The target is a transcriptional regulator from Comamonadaceae.

Target sequence: MNLRSYLDLLPHGDIRKFAQRLCISSVYLQQLAARLDGRRPSPGLCRRIERETDGAVTLAELRPEDWMEIWPEIAESQSAAIVPA

Starting nanobody, numbered sequentially like the target: QVQLQESGGGLVQPGGSLRLSCTASESLSSLLTVGWYRQISGKERELVARINIKNGFADYSDSVKGRFTITRDNTKNTVYLQMNSLKRGDTAVYYCNALLVENKRLAKIWGQGTQVTVSS

Folding the sequences together gives this model.
Amino acid sequence: MNLRSYLDLLPHGDIRKFAQRLCISSVYLQQLAARLDGRRPSPGLCRRIERETDGAVTLAELRPEDWMEIWPEIAESQSAAIVPA
Amino acid sequence: QVQLQESGGGLVQPGGSLRLSCTASESLSSLLTVGWYRQISGKERELVARINIKNGFADYSDSVKGRFTITRDNTKNTVYLQMNSLKRGDTAVYYCNALLVENKRLAKIWGQGTQVTVSS
């Protein structure tokens, strides 16, 4: 699921706690979820978001344009599962 | 409510293999993620492996990378943990966990756990 949808499922006040666990401001977290100005989390923050969302928000959701370049081993694994025709 | 049933635990020699199964009482497609956690005696529960149900993304702890593989079979509503090259340090109770949406809120559910013992 995308980050916006994940945050919309959190109880009131839990978005602030989630931002604190990520070591970022709540404002920045909301900007990432809204994708303002093409904002993308750093690769390290992507990994923290993936962990803190229990895998519901994946690296591919957070950086759709370049996740395969940053994590080629993951891209190869997903492609191999689809391709063997 | 969704329930998780683990199976496949047991006693195995170092270097051996086991396959754990986690069967959901409903379709896997109703879940966001399914994962395996373990509790080593005297320690806190830790993530072992996790899979995103929609896209198949898998994540592993560093201690099990290259030895364990998490997979899903949507036709059997089952997630598997294939554990190869088992070490004594892998001895633990293994728990299946799922993340899902209930009543427009995130919810986590846990299985009862299955014992894995690596000993000669």

Nothing here has been assayed: every structure and every effect on binding is a computed prediction.

The first mutant has leucine in place of the binder's Lys108, a swap expected to weaken binding greatly. In the starting design, our reference, this CDR3 lysine forms a salt bridge with the target's Asp54. Leucine has no charge to offer, which probably explains why the complex can no longer be placed reliably.

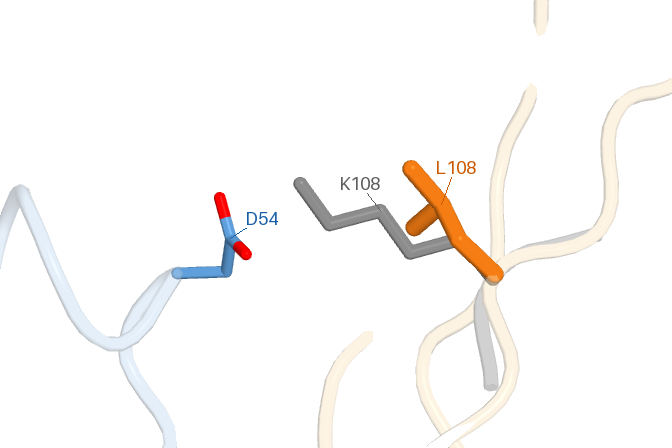
Leucine in place of Lys108, laid onto the reference pose by target Asp54, with the old side chain gray, the new one orange and target residues blue. The close-ups each come from a single predicted structure, whose polar contacts are dashed; only those that persist from model to model count as bonds in the text.

The short version for tyrosine in place of Phe57 and asparagine in place of Lys108: likely much worse binding. Phe57, in CDR2, nestles against the target's Thr58, Leu59, Ala60, Trp67, Ile74 and Gln78, a largely hydrophobic patch. No dependable pose emerges. Losing the lysine's charge could be enough, so we cannot judge the tyrosine separately.

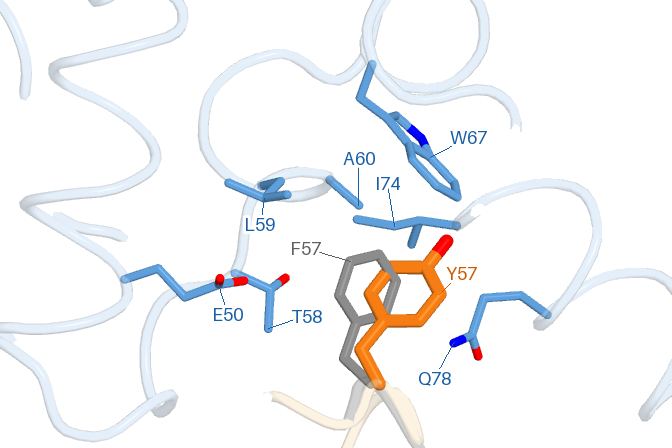
Tyrosine in place of Phe57, laid onto the reference pose near target Leu59, Trp67 and Ile74.

With glutamate in place of the binder's Lys54, the predicted interaction is reinforced. The CDR2 lysine had no lasting contact, whereas glutamate hydrogen-bonds to the backbone of the target's Met1. A carboxylate is a good acceptor, and that new bond plausibly accounts for the gain. This mutant becomes the reference.

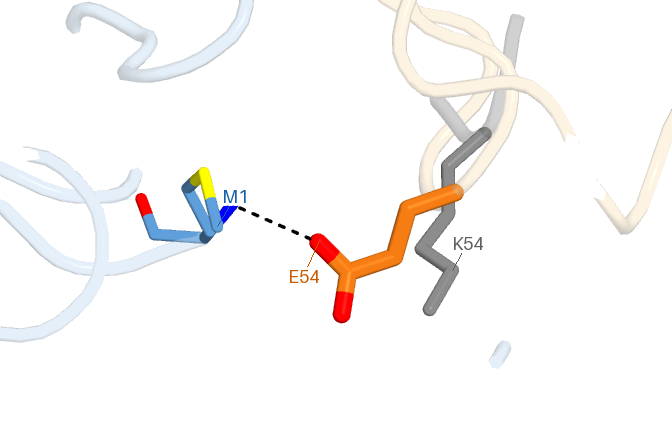
Glutamate in place of Lys54, beside target Met1.

Modelled with the target, the mutant with glycine in place of Arg50 and tyrosine in place of Leu99 seems a far weaker binder. Arg50, in CDR2, lay against the target's Asp54 and Gly55 and hydrogen-bonded to the Asp54 backbone; Leu99, in CDR3, only grazed target Thr53, Asp54 and Ala56. The pose becomes uncertain, perhaps from removing one side chain, perhaps from enlarging the other.

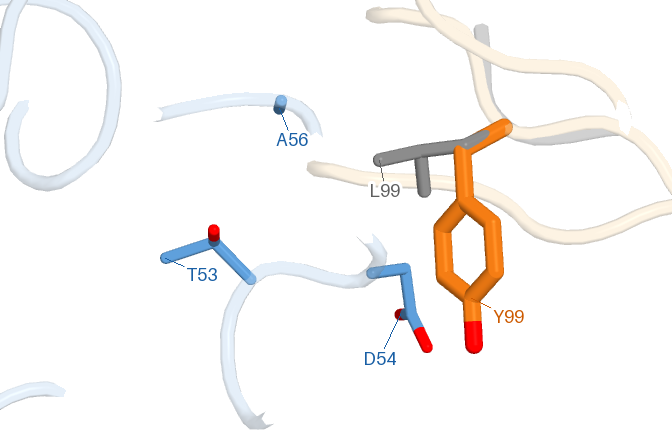
Tyrosine in place of Leu99, laid onto the reference pose by target Thr53, Asp54 and Ala56.

Proline in place of Asn55, with threonine in place of Gly56, is expected to weaken binding. Proline gives up this CDR2 position's hydrogen bond to the target's Thr58, and the binder's Thr33 and Asn52 lose theirs to the backbone of target residues 54 to 56. There are gains: Thr56 meets target Ile82, and the binder's Ile51, Ala58 and Asp59 engage target Ala81, Ser77 and Arg47, respectively. Apparently these do not repay the lost bonds.

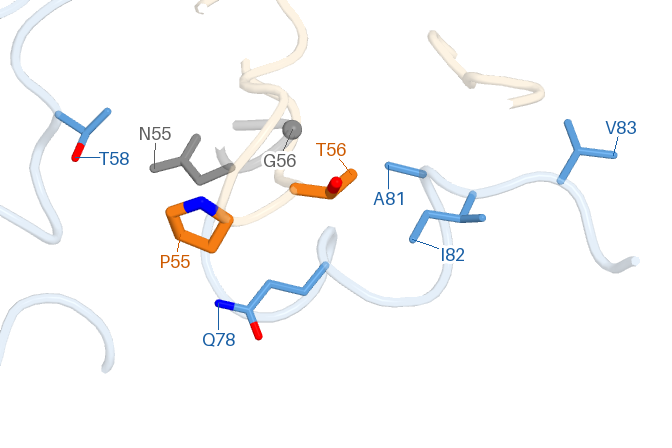
Proline in place of Asn55 and threonine in place of Gly56, with target Thr58, Gln78 and Ile82.

For methionine in place of Val34, the short version is likely no change. Neither side chain at this CDR1 position keeps any contact with the target, and the reference stays.

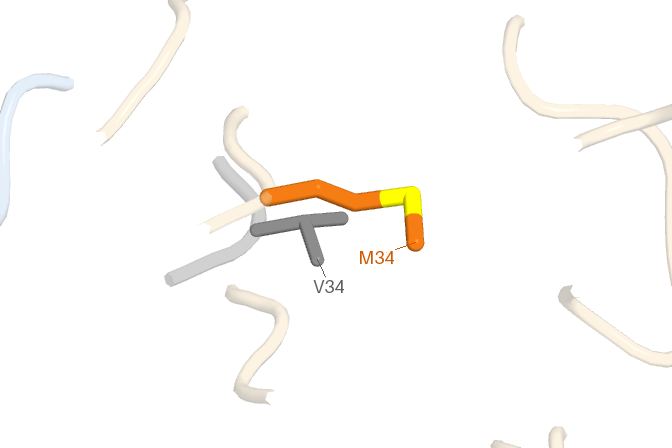
Methionine in place of Val34, with no target residue near enough to draw.

Valine in place of the binder's Glu54 and tyrosine in place of Leu99 severely undermine the predicted interaction. Valine's side chain cannot make the hydrogen bond to target Met1, and no convincing pose is found. The design did dock before it had that glutamate, so suspicion leans toward the tyrosine, without proof.

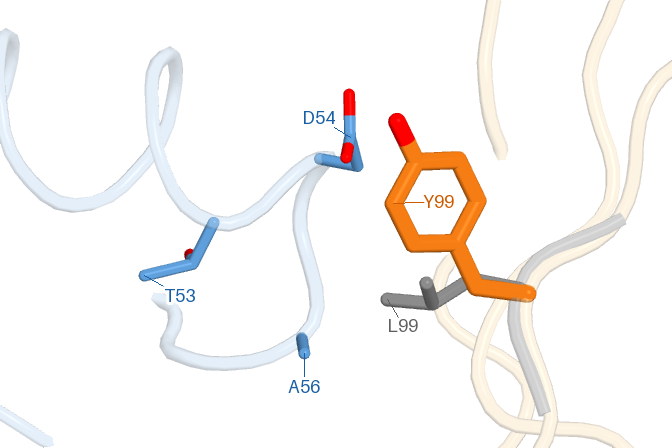
Tyrosine in place of Leu99, overlaid on the reference pose near target Thr53, Asp54 and Ala56.

The mutant with valine in place of Thr33 and phenylalanine in place of Leu100 looks a stronger binder in the model. Thr33, in CDR1, touched the target's Gly55 and hydrogen-bonded to its Asp54 backbone. Valine, similar in size but nonpolar, sits against Gly55 and Ala56. Both position 33 and the binder's Arg50 lose their bonds to Asp54, and CDR3 position 100 has no steady contact before or after. Snugger nonpolar packing may help, but the contacts do not clearly explain the gain. Both swaps enter the reference.

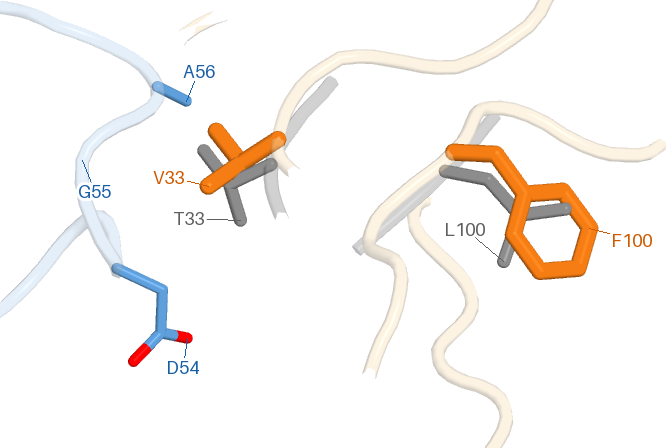
Valine in place of Thr33 and phenylalanine in place of Leu100, with target Asp54, Gly55 and Ala56.

Tyrosine in place of both Phe57 and Leu99 is expected to weaken binding sharply. Tyr57 keeps most of the phenylalanine's neighbours, losing target Ala60 and hydrogen-bonding to target Glu50. Tyr99 presses on the target's Asp54 and Ala56, and Lys108 also settles against Asp54. The added contacts do not explain the drop. Every mutant with either tyrosine has fared badly, though neither was tested alone.

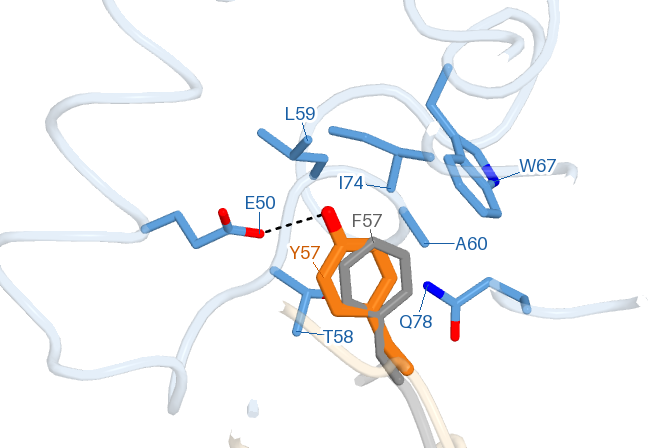
Tyrosine in place of Phe57, among target Glu50, Leu59, Ala60, Trp67 and Ile74.

Threonine in place of Gly56 and glycine in place of Arg105, in short: likely no change. Binder position 56 skims the target's Gln78 either way. In CDR3, Arg105 rested on target Pro11, while glycine merely brushes Leu9. The reference stands, and the tolerance of Thr56 hints that proline was the trouble in their earlier pairing.

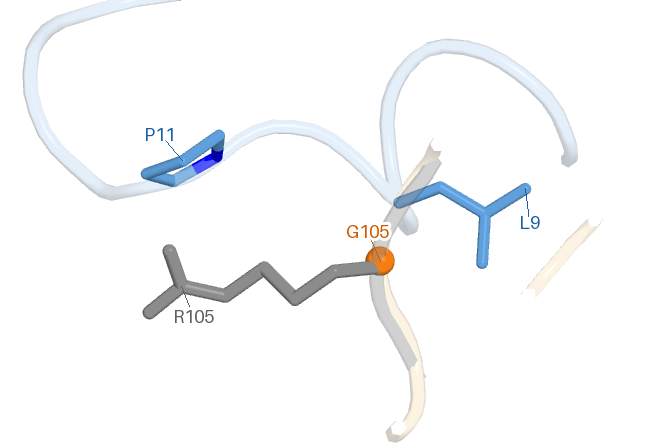
Glycine in place of Arg105, near target Leu9 and Pro11.

With phenylalanine in place of both Lys104 and Leu106, the computed interaction is undermined. In CDR3, position 104 remains at the fringe of the target's Leu9. Leu106 lay on target Tyr6 and Leu9; the larger ring also reaches Met1 and Leu10, while the binder's Leu32 loses its hold on Met1. The ring may be displacing a useful neighbour.

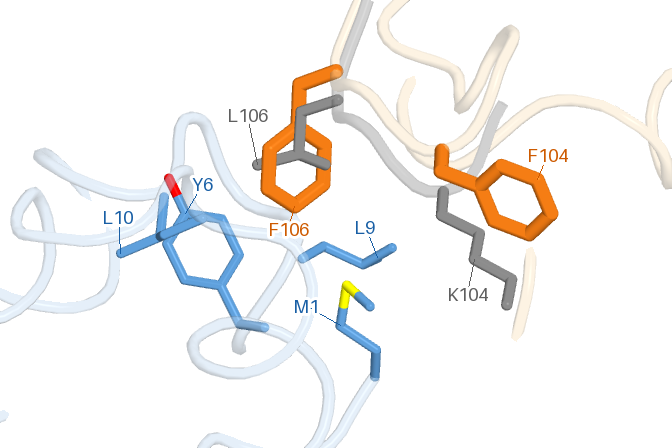
Phenylalanine in place of Lys104 and Leu106, with target Met1, Tyr6, Leu9 and Leu10.

Modelled in complex, the mutant with tyrosine in place of both Arg50 and Arg105 is seemingly a much weaker binder. The arginines lay against the target's Asp54 and Gly55, and its Pro11, respectively; now the docking is unreliable. Since position 105 accepted glycine, Arg50 is the likelier loss, its long, positive side chain suiting this acidic surface.

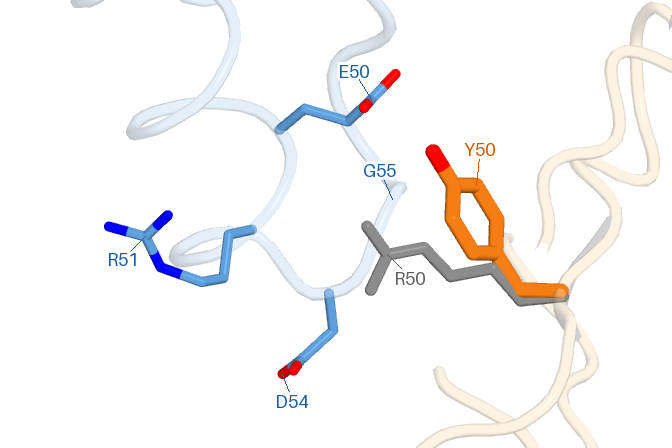
Tyrosine in place of Arg50, laid onto the reference pose by target Glu50, Asp54 and Gly55.

Leucine in place of Asn52, with histidine in place of Lys108, is expected to weaken binding greatly. Asn52, in CDR2, hydrogen-bonded to the backbone of the target's Gly55 and Ala56 and touched its Thr58. Leucine cannot supply those bonds, and mostly neutral histidine is a poor substitute in the salt bridge to target Asp54. Either could explain the lack of a trustworthy pose.

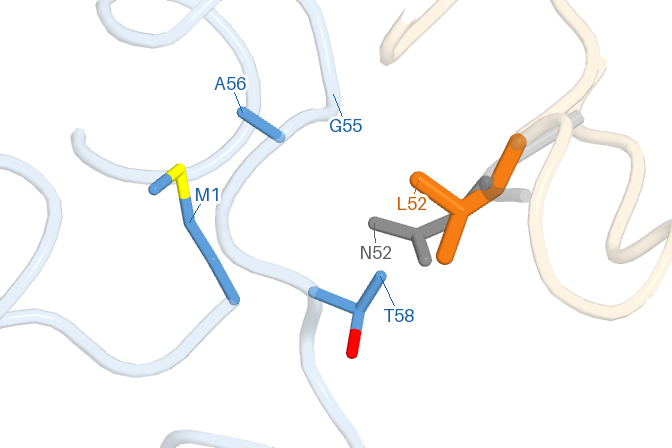
Leucine in place of Asn52, near target Gly55, Ala56 and Thr58.

The short version for methionine in place of Ala58 and asparagine in place of Asp59: likely better binding. Methionine keeps this CDR2 position's backbone hydrogen bond to the target's Gln78 and adds side-chain contact with it. Asp59 sat near the like-charged target Glu50, and neutral asparagine hydrogen-bonds to it instead. Both changes make chemical sense, but we cannot divide the credit. This is the new reference.

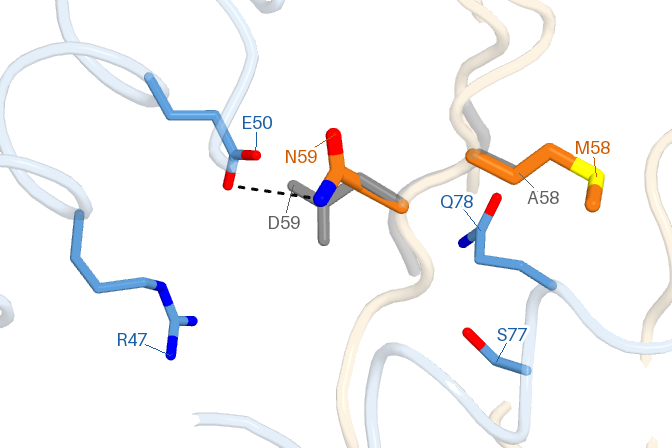
Methionine in place of Ala58 and asparagine in place of Asp59, with target Glu50 and Gln78.

Tyrosine in place of Val33 and proline in place of Leu106 badly undermine the modelled interaction, leaving no credible pose. Valine fitted against the target's Gly55 and Ala56, where a ring may lack room. Proline would probably cover less of target Tyr6 and Leu9, and it constrains the CDR3 backbone.

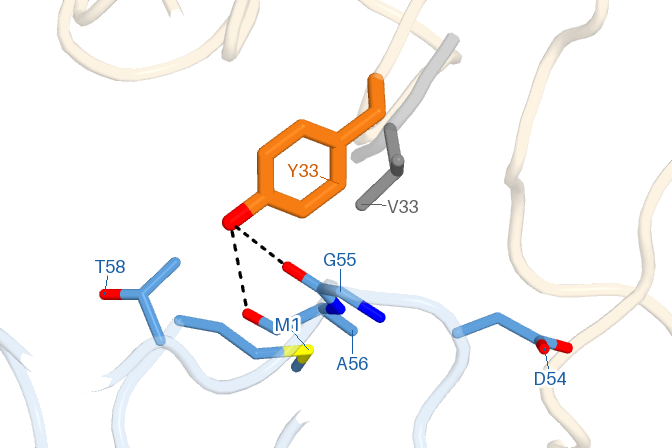
Tyrosine in place of Val33, near target Asp54, Gly55 and Ala56.

The mutant with phenylalanine in place of Asn52 and proline in place of Asn55 appears, as modelled, a far weaker binder. Neither new side chain can reproduce the asparagines' hydrogen bonds to the target's Gly55, Ala56 and Thr58. The pose is doubtful, consistent with CDR2 needing these polar anchors.

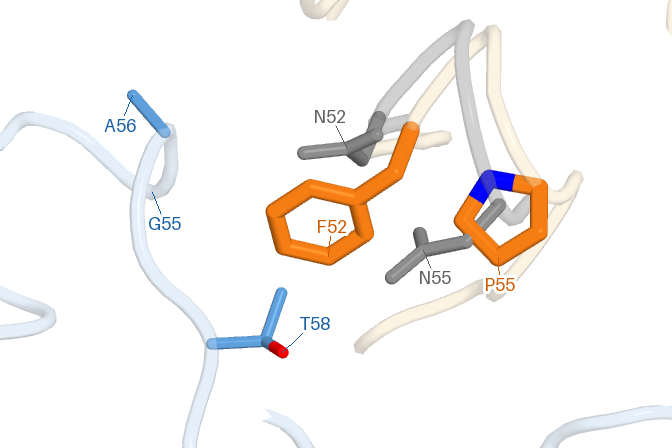
Phenylalanine in place of Asn52 and proline in place of Asn55, by target Gly55, Ala56 and Thr58.

Lysine in place of Val33 is expected to weaken binding drastically. This swap alone leaves the complex without a reliable pose, even with the target's Asp54 nearby as a potential charge partner. Threonine and valine both fitted against target Gly55, so the site probably needs a small, uncharged residue.

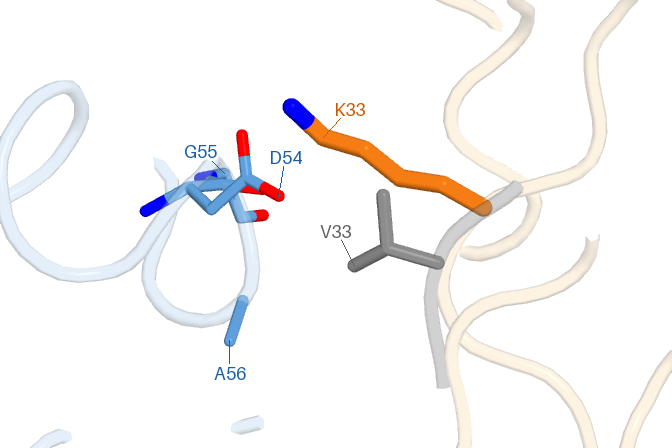
Lysine in place of Val33, beside target Asp54, Gly55 and Ala56.

For valine in place of Arg105, briefly: likely no change. The contact with the target's Pro11 gives way to a glancing one with Leu9, as with glycine, suggesting that the arginine contributes little. The reference is kept.

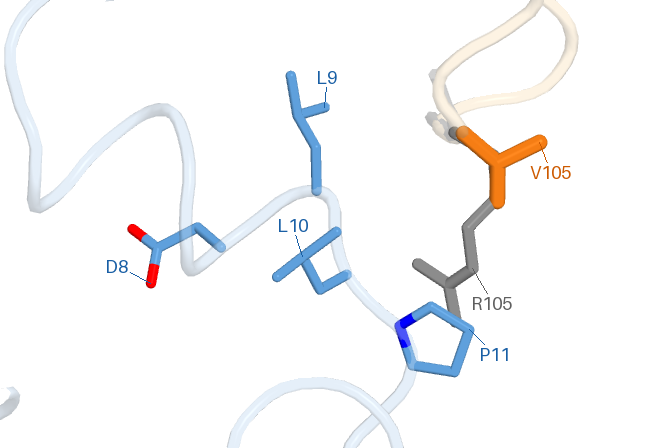
Valine in place of Arg105, near target Leu9 and Pro11.

The best design is therefore the reference carrying Val33, Glu54, Met58, Asn59 and Phe100. It is predicted to bind far better than the starting nanobody, with a confidently modelled interface.

Final sequence: QVQLQESGGGLVQPGGSLRLSCTASESLSSLLVVGWYRQISGKERELVARINIENGFMNYSDSVKGRFTITRDNTKNTVYLQMNSLKRGDTAVYYCNALFVENKRLAKIWGQGTQVTVSS

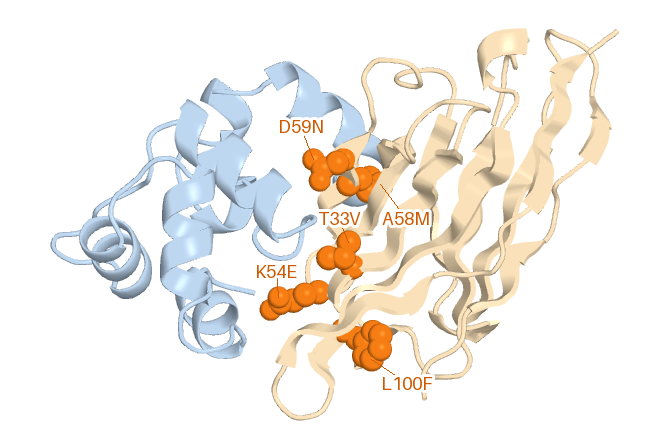
The final complex, target pale blue and binder pale orange, with side chains that differ from the start as orange spheres.

The predictions favor a binder that fits closely around the target's Asp54 to Thr58 stretch. That means a positive charge at binder position 108 for Asp54, a small uncharged side chain at 33 against Gly55 and Ala56, and hydrogen-bonding asparagines at 52 and 55. Arg50 also seems worth keeping; in the final model it lies along target Asp54 and Gly55 and bonds to the backbone of target Glu50.

Around that core, they favor Phe57 on the target's Leu59, Trp67 and Ile74 patch, Leu106 on its Tyr6 and Leu9, and glutamate at binder position 54 for the backbone of its Met1. Methionine at 58 against target Gln78 and a neutral hydrogen-bond donor at 59 facing target Glu50 are favored as a pair. Binder positions 34 and 105 look permissive.

The clearest things to avoid are an uncharged residue at 108 and lysine at 33. On the weaker evidence of paired swaps, the models also disfavor tyrosine at 33, 57 or 99, proline at 55 or 106, phenylalanine at 106 and nonpolar side chains at 52. Extra contacts alone did not ensure better predicted binding, particularly when they displaced existing ones.